The target is a cytosolic protein from Granulibacter bethesdensis, or possibly one domain of it.

Target sequence: MHPFRTRPEMSTAPTLLHIISPEDWQNALKEGCYAPPGLEREGFIHLCTPEQLSFVLRLHYPDQDGLLLLSLSADDLSALLRWEVSEPDQPPFPHLYGALRTDHVLSIRPVTPQDRV

Starting binder sequence: SEEELIEEAERILERIAEFFERLYEELAAKASSEEEKRAIRRAINRILNVVDLLGVQLYMRKEELRRQ

Predicted structure:
């Protein structure tokens, strides 16, 4: 039914998202893990929920084309996951306190104009 | 043409992804635990993530050609 690795609806865990460049994703695949510079500086990787995606794109990526969107399972990440307020007047954002293993990524697709609305 | 070659490649990638999803289903059906299913899922996902990345790059290239 699903030609790509979309998490089955039987999962009760929310899907979490991460925005990444194709170059960074290619490098992560070669190494088996993704550890962006912000991980060392801040101690965590920024994630978002599907409901937060358009806000993140408008605030942090307003003029960038060619971005990719990773889908992740909160269950698979739960030991390292913290929900923290990082923007005023916004719900807490999910932060991943550790590098992201590439084999934990459920799926990948391009960011589309519809994601920005 | 370049666009026709890209479209052929996209069809091939879809067949590869379909094959590996079927392989997952067969292996998972025989798995003895949820832990084993997760290990199988992760192994298959490594392959499919590369397939997906190439597919995304081809899609982006095709859009670029159409806008010229």
């Amino acid at each position: 039914m699903h030609p790509f690795r979309t998490r089955p609806e039987m999962s009760t865990a929310p899907t979490l998202l991460h925005i990444i460049s194709p170059e960074d994703w290619q490098n992560a695949l070669k190494e088996g893990c993704y550890a962006p510079p912000g991980l060392e500086r801040e101690g965590f990787i920024h994630l978002c929920t599907p409901e937060q995606l358009s806000f993140v794109l408008r605030l942090h990526y307003p003029d960038q084309d060619g971005l990719l969107l990773l889908s992740l399972s909160a269950d698979d990440l739960s030991a390292l996951l913290r929900w923290e307020v990082s923007e005023p007047d916004q719900p807490p954002f999910p932060h991943l306190y550790g590098a992201l293993r590439t084999d934990h990524v459920l799926s990948i697709r391009p960011v589309t104009p519809q994601d920005r609305v | 043409s370049e666009e026709e070659l890209i479209e052929e490649a996209e069809r091939i990638l879809e067949r590869i992804a379909e094959f590996f999803e079927r392989l997952y289903e067969e292996l998972a059906a025989k798995a003895s635990s949820e832990e084993e299913k997760r290990a199988i899922r992760r192994a298959i996902n490594r392959i499919l993530n590369v397939v997906d990345l190439l597919g995304v790059q081809l899609y982006m290239r095709k859009e670029e050609l159409r806008r010229q």

All structures and binding effects described here are computed, not measured.

Q: What does R42G+L53Q do in the binder's second helix?

A: It is predicted to impair binding. In the starting baseline, Arg42 rests against target Asp103 and hydrogen-bonds to His104, while Leu53 lies on target Trp25 and Gln26. The candidate cannot be placed reliably. Removing one side chain and making the other polar could each contribute.

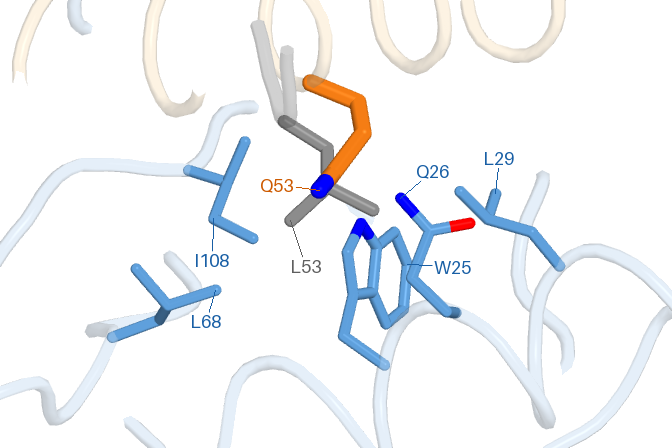
L53Q near target Trp25, Gln26 and Leu29, with the old side chain gray, the new one orange and target residues blue. The close-ups each come from a single predicted structure, whose polar contacts are dashed; only those that persist from model to model count as bonds in the text.

Q: How does R42K+N49V fare?

A: Predicted affinity falls, and the binding position becomes uncertain. Binder Asn49 touches target Trp25 and Val105 and hydrogen-bonds to the backbone of Thr102. Valine's side chain cannot make that bond, though the lysine may share the blame.

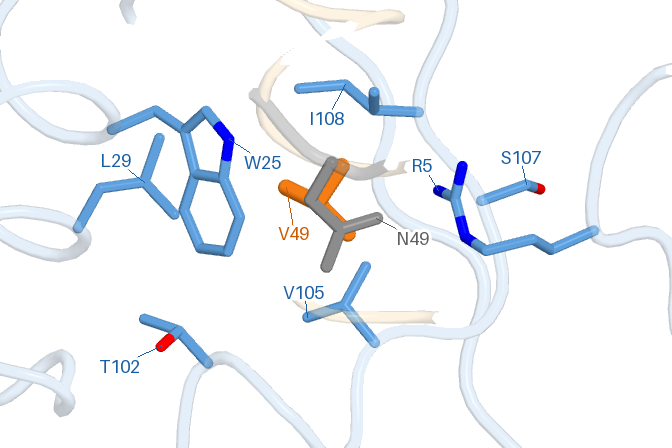
N49V, laid onto the earlier pose, near target Trp25, Thr102 and Val105.

Q: What about K37F, earlier in the same helix?

A: The swap is predicted to be neutral. Neither side chain keeps in touch with the target, and a new contact between binder Tyr59 and target Pro3 brings no evident gain.

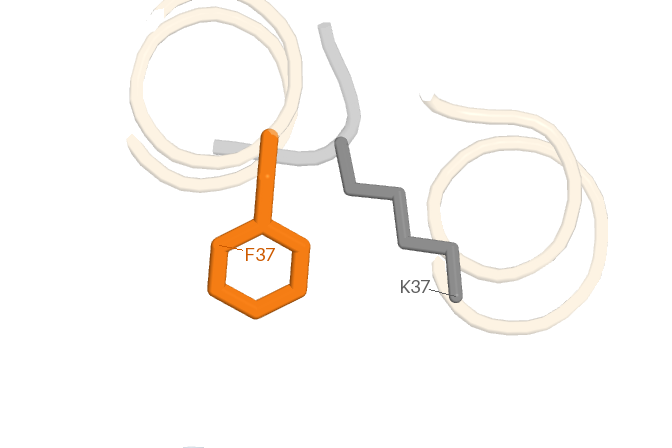
K37F, with no target residue close enough to draw.

Q: What follows from N45E?

A: The calculation disfavors it and finds no dependable pose. Binder Asn45 hydrogen-bonds to the backbone of target Val105. Glutamate is longer and charged, and cannot donate such a bond, which may explain the loss.

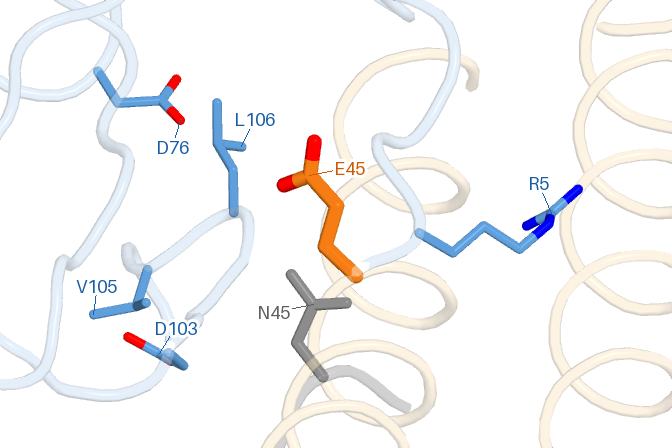
N45E near target Asp103, Val105 and Leu106.

Q: How does V50P, within the second helix, compare?

A: Predicted affinity rises sharply, and this candidate becomes the baseline. Binder Val50 leans on target Leu29, which proline only grazes. Elsewhere, binder Arg46 gains a salt bridge to target Asp103, and binder Leu53 and Val56 reach target Ile108. Proline often bends a helix, so it may work by settling its neighbors into a closer fit.

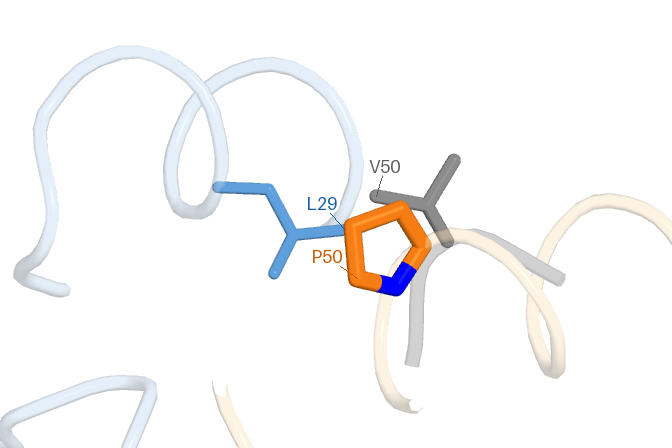
V50P beside target Leu29.

Q: What is the effect of R42M?

A: It is predicted to be deleterious. Methionine keeps the contacts with target Asp103 and His104 and removes a positive charge near target Arg101, which looks helpful on paper. The contacts leave this result unexplained.

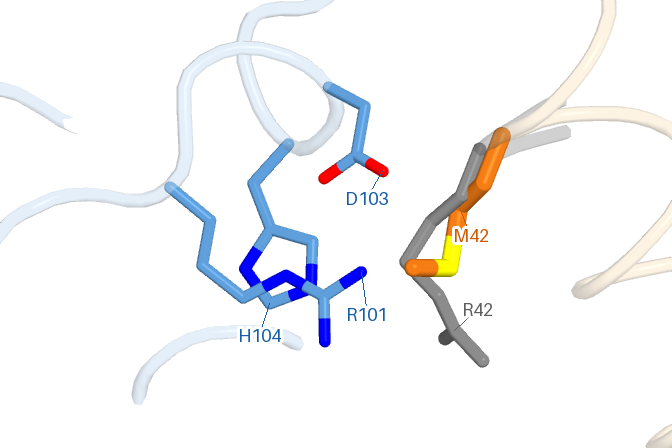
R42M near target Arg101, Asp103 and His104.

Q: And V56L, farther along the helix?

A: Binding is predicted to weaken. Binder Val56 nestles among target Phe4, Leu68, Ile108, Arg109 and Pro110. Leucine keeps only Phe4 of these and meets Gln26, while binder Leu53 and Met60 lose target Ile108 and Gly66, respectively. The longer side chain probably displaces the helix, and contacts gained elsewhere do not compensate.

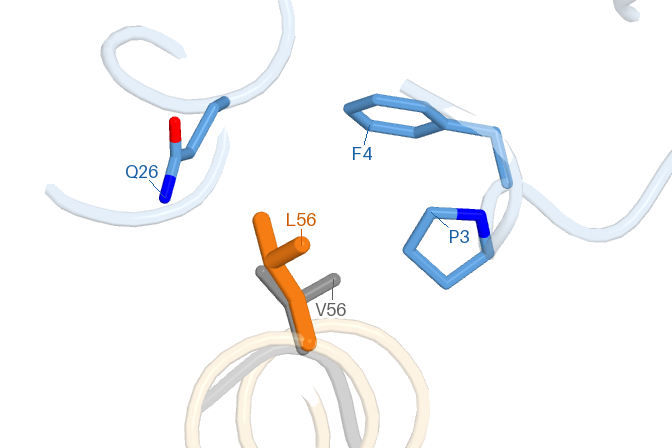
V56L, with the old binder laid onto the new pose, near target Pro3, Phe4 and Gln26.

Q: What happens with E18R+E21S in the first helix?

A: The pair is disfavored by the calculation. Binder position 18 makes no lasting contact either way. Binder Glu21 brushes target Arg5 and Pro8, and serine settles against Pro8. Making the binder more positive near an arginine-rich target loop may be the cost.

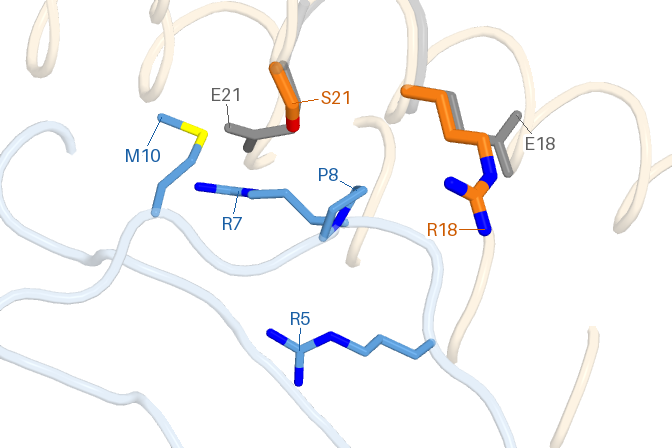
E21S+E18R, with target Arg5, Arg7, Pro8 and Met10.

Q: Where does R41F+N45K lead?

A: Predicted affinity drops steeply, with no trustworthy pose. Phenylalanine removes binder Arg41's charge from beside target Arg7, but lysine replaces Asn45, which now hydrogen-bonds to the backbone of target Asp103 and Val105. As with N45E, a long charged side chain may fit poorly, though this pair cannot isolate that effect.

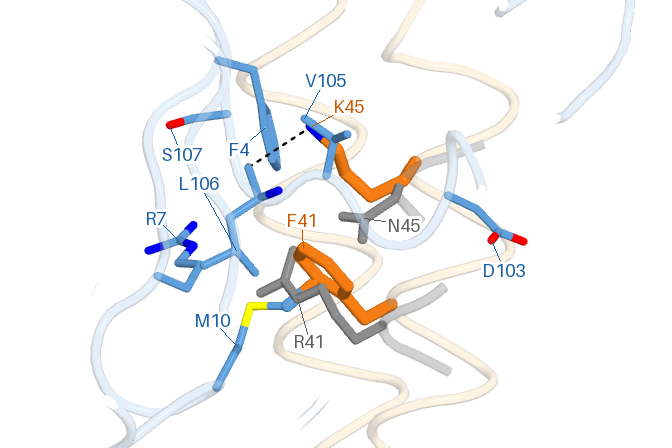
N45K+R41F near target Arg7, Asp103 and Val105.

Q: How about M60I, late in the second helix?

A: It is predicted to be strongly deleterious. Binder Met60 reaches target Gly66, whereas isoleucine finds no steady partner. Methionine's long, flexible chain seems to span a gap that a shorter, branched one cannot.

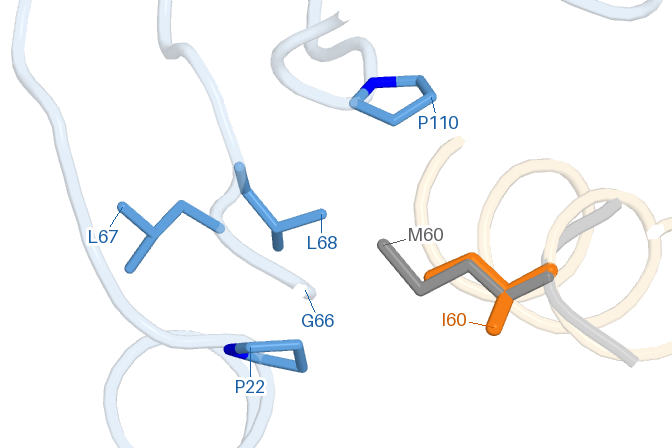
M60I near target Gly66, Leu68 and Pro110.

Q: What does N49D+L53P do?

A: It is predicted to impair binding severely, leaving the pose unresolved. Binder Asn49 hydrogen-bonds to the backbone of target Thr102 and Val105, and aspartate lacks its donor group. Binder Leu53 covers target Trp25, Gln26, Leu29 and Ile108, and proline may both vacate that patch and distort the helix.

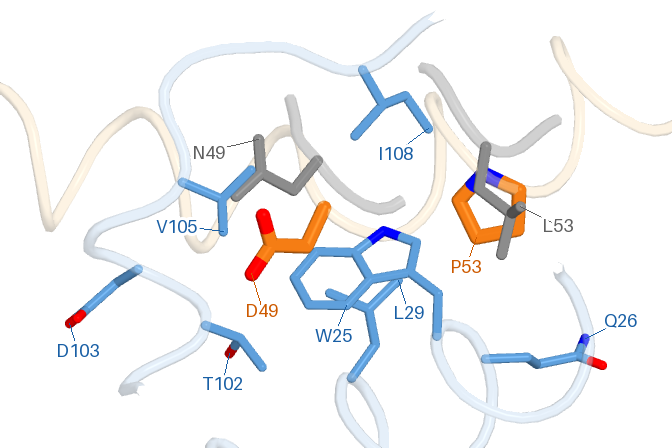
N49D+L53P, laid onto the earlier pose, near target Trp25, Thr102, Val105 and Ile108.

Q: How does A17Y+R41Y, with a swap in each helix, fare?

A: The calculation strongly disfavors it. Binder Tyr17 touches target Arg7 and Pro8, where alanine had no partner. Binder Tyr41 meets target Met10 and Leu106, replacing an arginine close to Arg7's like charge. These apparent gains do not explain the outcome, so added contacts alone are a poor guide.

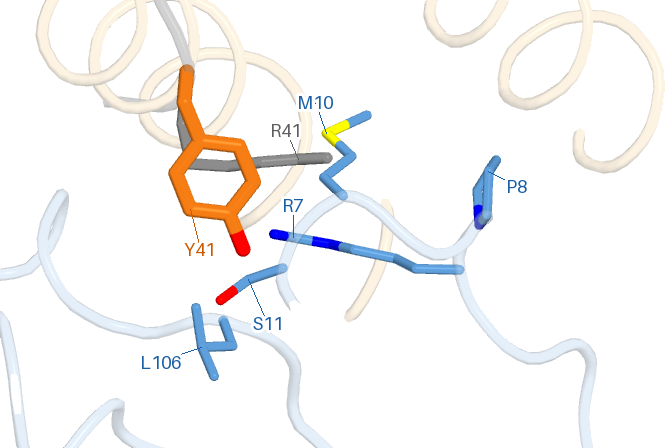
R41Y near target Arg7, Met10 and Leu106.

Q: What comes of R42F+V56T?

A: Predicted affinity is essentially unchanged, so the baseline stays. Binder Phe42 keeps target Asp103 and His104 and adds Asp76. Binder Thr56, shaped like valine but more polar, retains only target Leu68 and Pro110. The swaps may both be mild, or may offset each other.

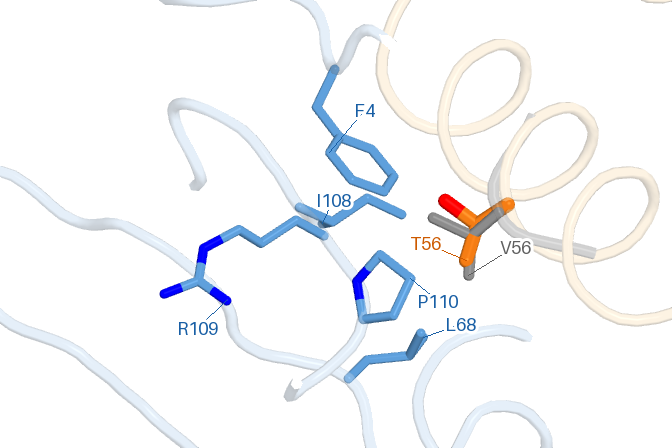
V56T near target Phe4, Leu68, Ile108 and Pro110.

Q: What does K37F do with Pro50 in place?

A: It is predicted to improve binding and joins the baseline. Binder Phe37 lies against target Met10, a nonpolar partner that lysine did not engage. Binder Arg38 and Arg41 form salt bridges to target Asp76, and Arg38 hydrogen-bonds to target Asp75's backbone. The same swap was neutral earlier, so Pro50 may have brought this site within reach.

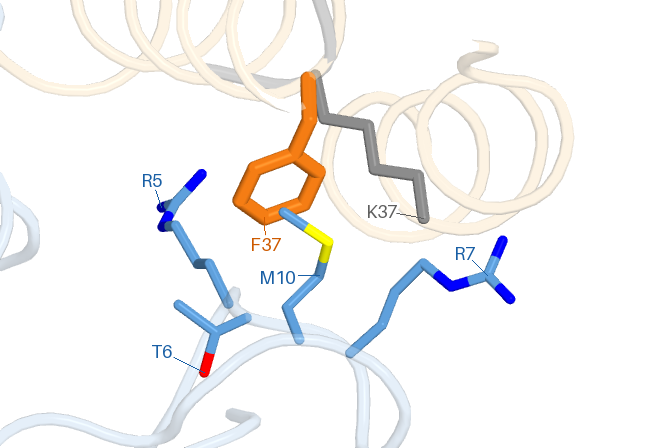
K37F near target Arg7 and Met10.

Q: How does F37W+R42K compare?

A: Predicted affinity falls a long way. Binder Trp37 misses target Met10, and binder Arg38 loses its bond to target Asp75's backbone. Binder Lys42 has the same target neighbors as arginine. The lost Met10 contact may matter, but neither swap is tested alone.

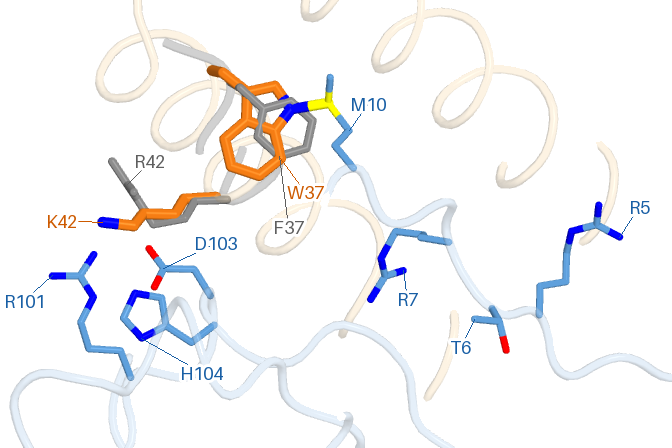
R42K+F37W near target Met10, Arg101, Asp103 and His104.

Q: And F37Q?

A: The calculation disfavors it. Glutamine gives up target Met10, and binder Arg38 and Arg41 lose their salt bridges to target Asp76. The aromatic ring appears to steady this whole region.

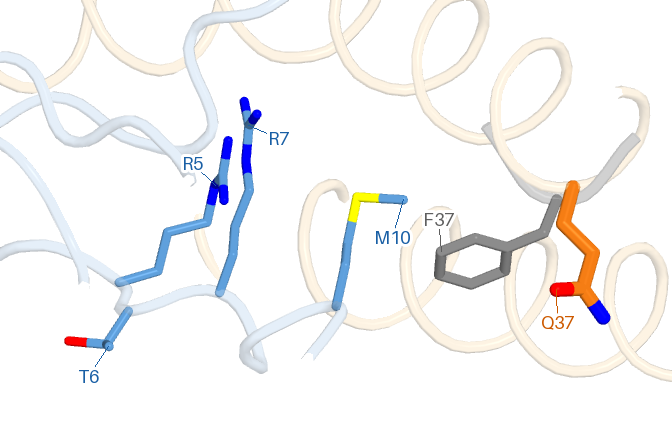
F37Q near target Arg7 and Met10.

Q: What is the result of Y24F+F37W?

A: The pair is predicted to be beneficial and is carried forward. Binder Phe24 rests on target Pro8, where tyrosine had no steady contact, and Trp37 extends from target Met10 to Glu9. Binder Arg41 hydrogen-bonds to target Pro8's backbone, and binder Tyr59 and Met60 gain target Pro110. Tryptophan missed Met10 in the candidate with Tyr24 and Lys42, so its fit seems to depend on context.

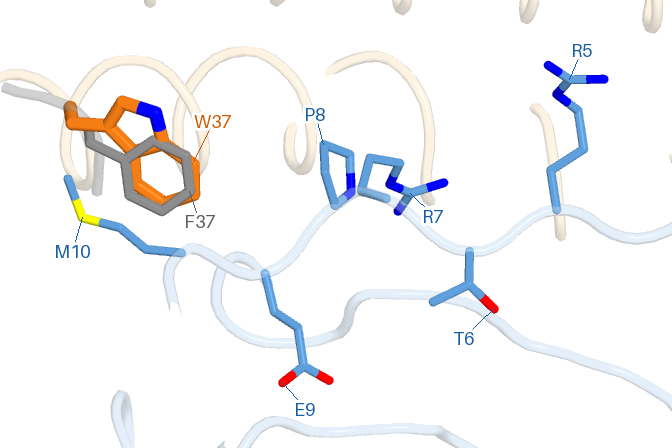
F37W near target Pro8, Glu9 and Met10.

Q: What about W37K+I47V?

A: It is predicted to impair binding greatly. Lysine abandons target Glu9 and Met10, while binder Phe24 and Glu34 lose target Pro8 and Met10, respectively. Binder position 47 stays clear of the target either way, making the lost ring the likelier cause, although valine could alter the binder's own packing.

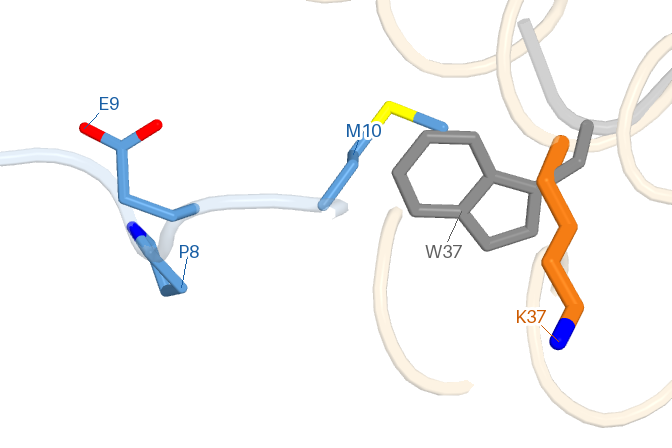
W37K near target Pro8, Glu9 and Met10.

The best design combines Y24F+K37W+V50P and is predicted to bind far better than the start, with a confidently modelled interface.

Final binder sequence: SEEELIEEAERILERIAEFFERLFEELAAKASSEEEWRAIRRAINRILNPVDLLGVQLYMRKEELRRQ

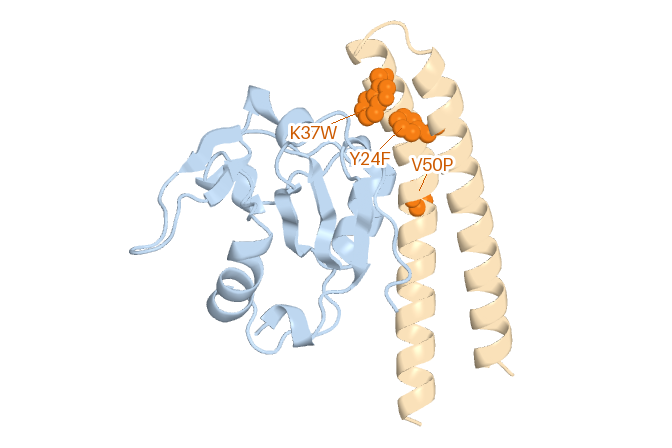
The final complex, with the target pale blue, the binder pale orange and the changed side chains as orange spheres.

For this target, the predictions favor a binder that lays its second helix along the surface, with proline at position 50. At the center, they favor short amides at binder positions 45 and 49, hydrogen-bonding to the backbone of target Thr102, Asp103 and Val105. Farther along, they favor nonpolar side chains of matching shape: Leu53 by target Trp25 and Ile108, compact Val56 by target Leu68 and Pro110, and long Met60 by target Gly66.

At the other end, the favored design sets aromatic Phe24 and Trp37 against target Pro8 to Met10. Its Arg38, Arg41 and Arg46 pair with target aspartates, and its Glu21 and Asp52 with target Arg5 and Arg7. Binder Arg42 is worth keeping over methionine, despite nearby target Arg101.

The predictions argue against glutamate at binder position 45, leucine at 56, isoleucine at 60, and glutamine in place of the ring at 37. Candidates that replace Asn49 or Leu53 are also disfavored, though only ever alongside a second swap.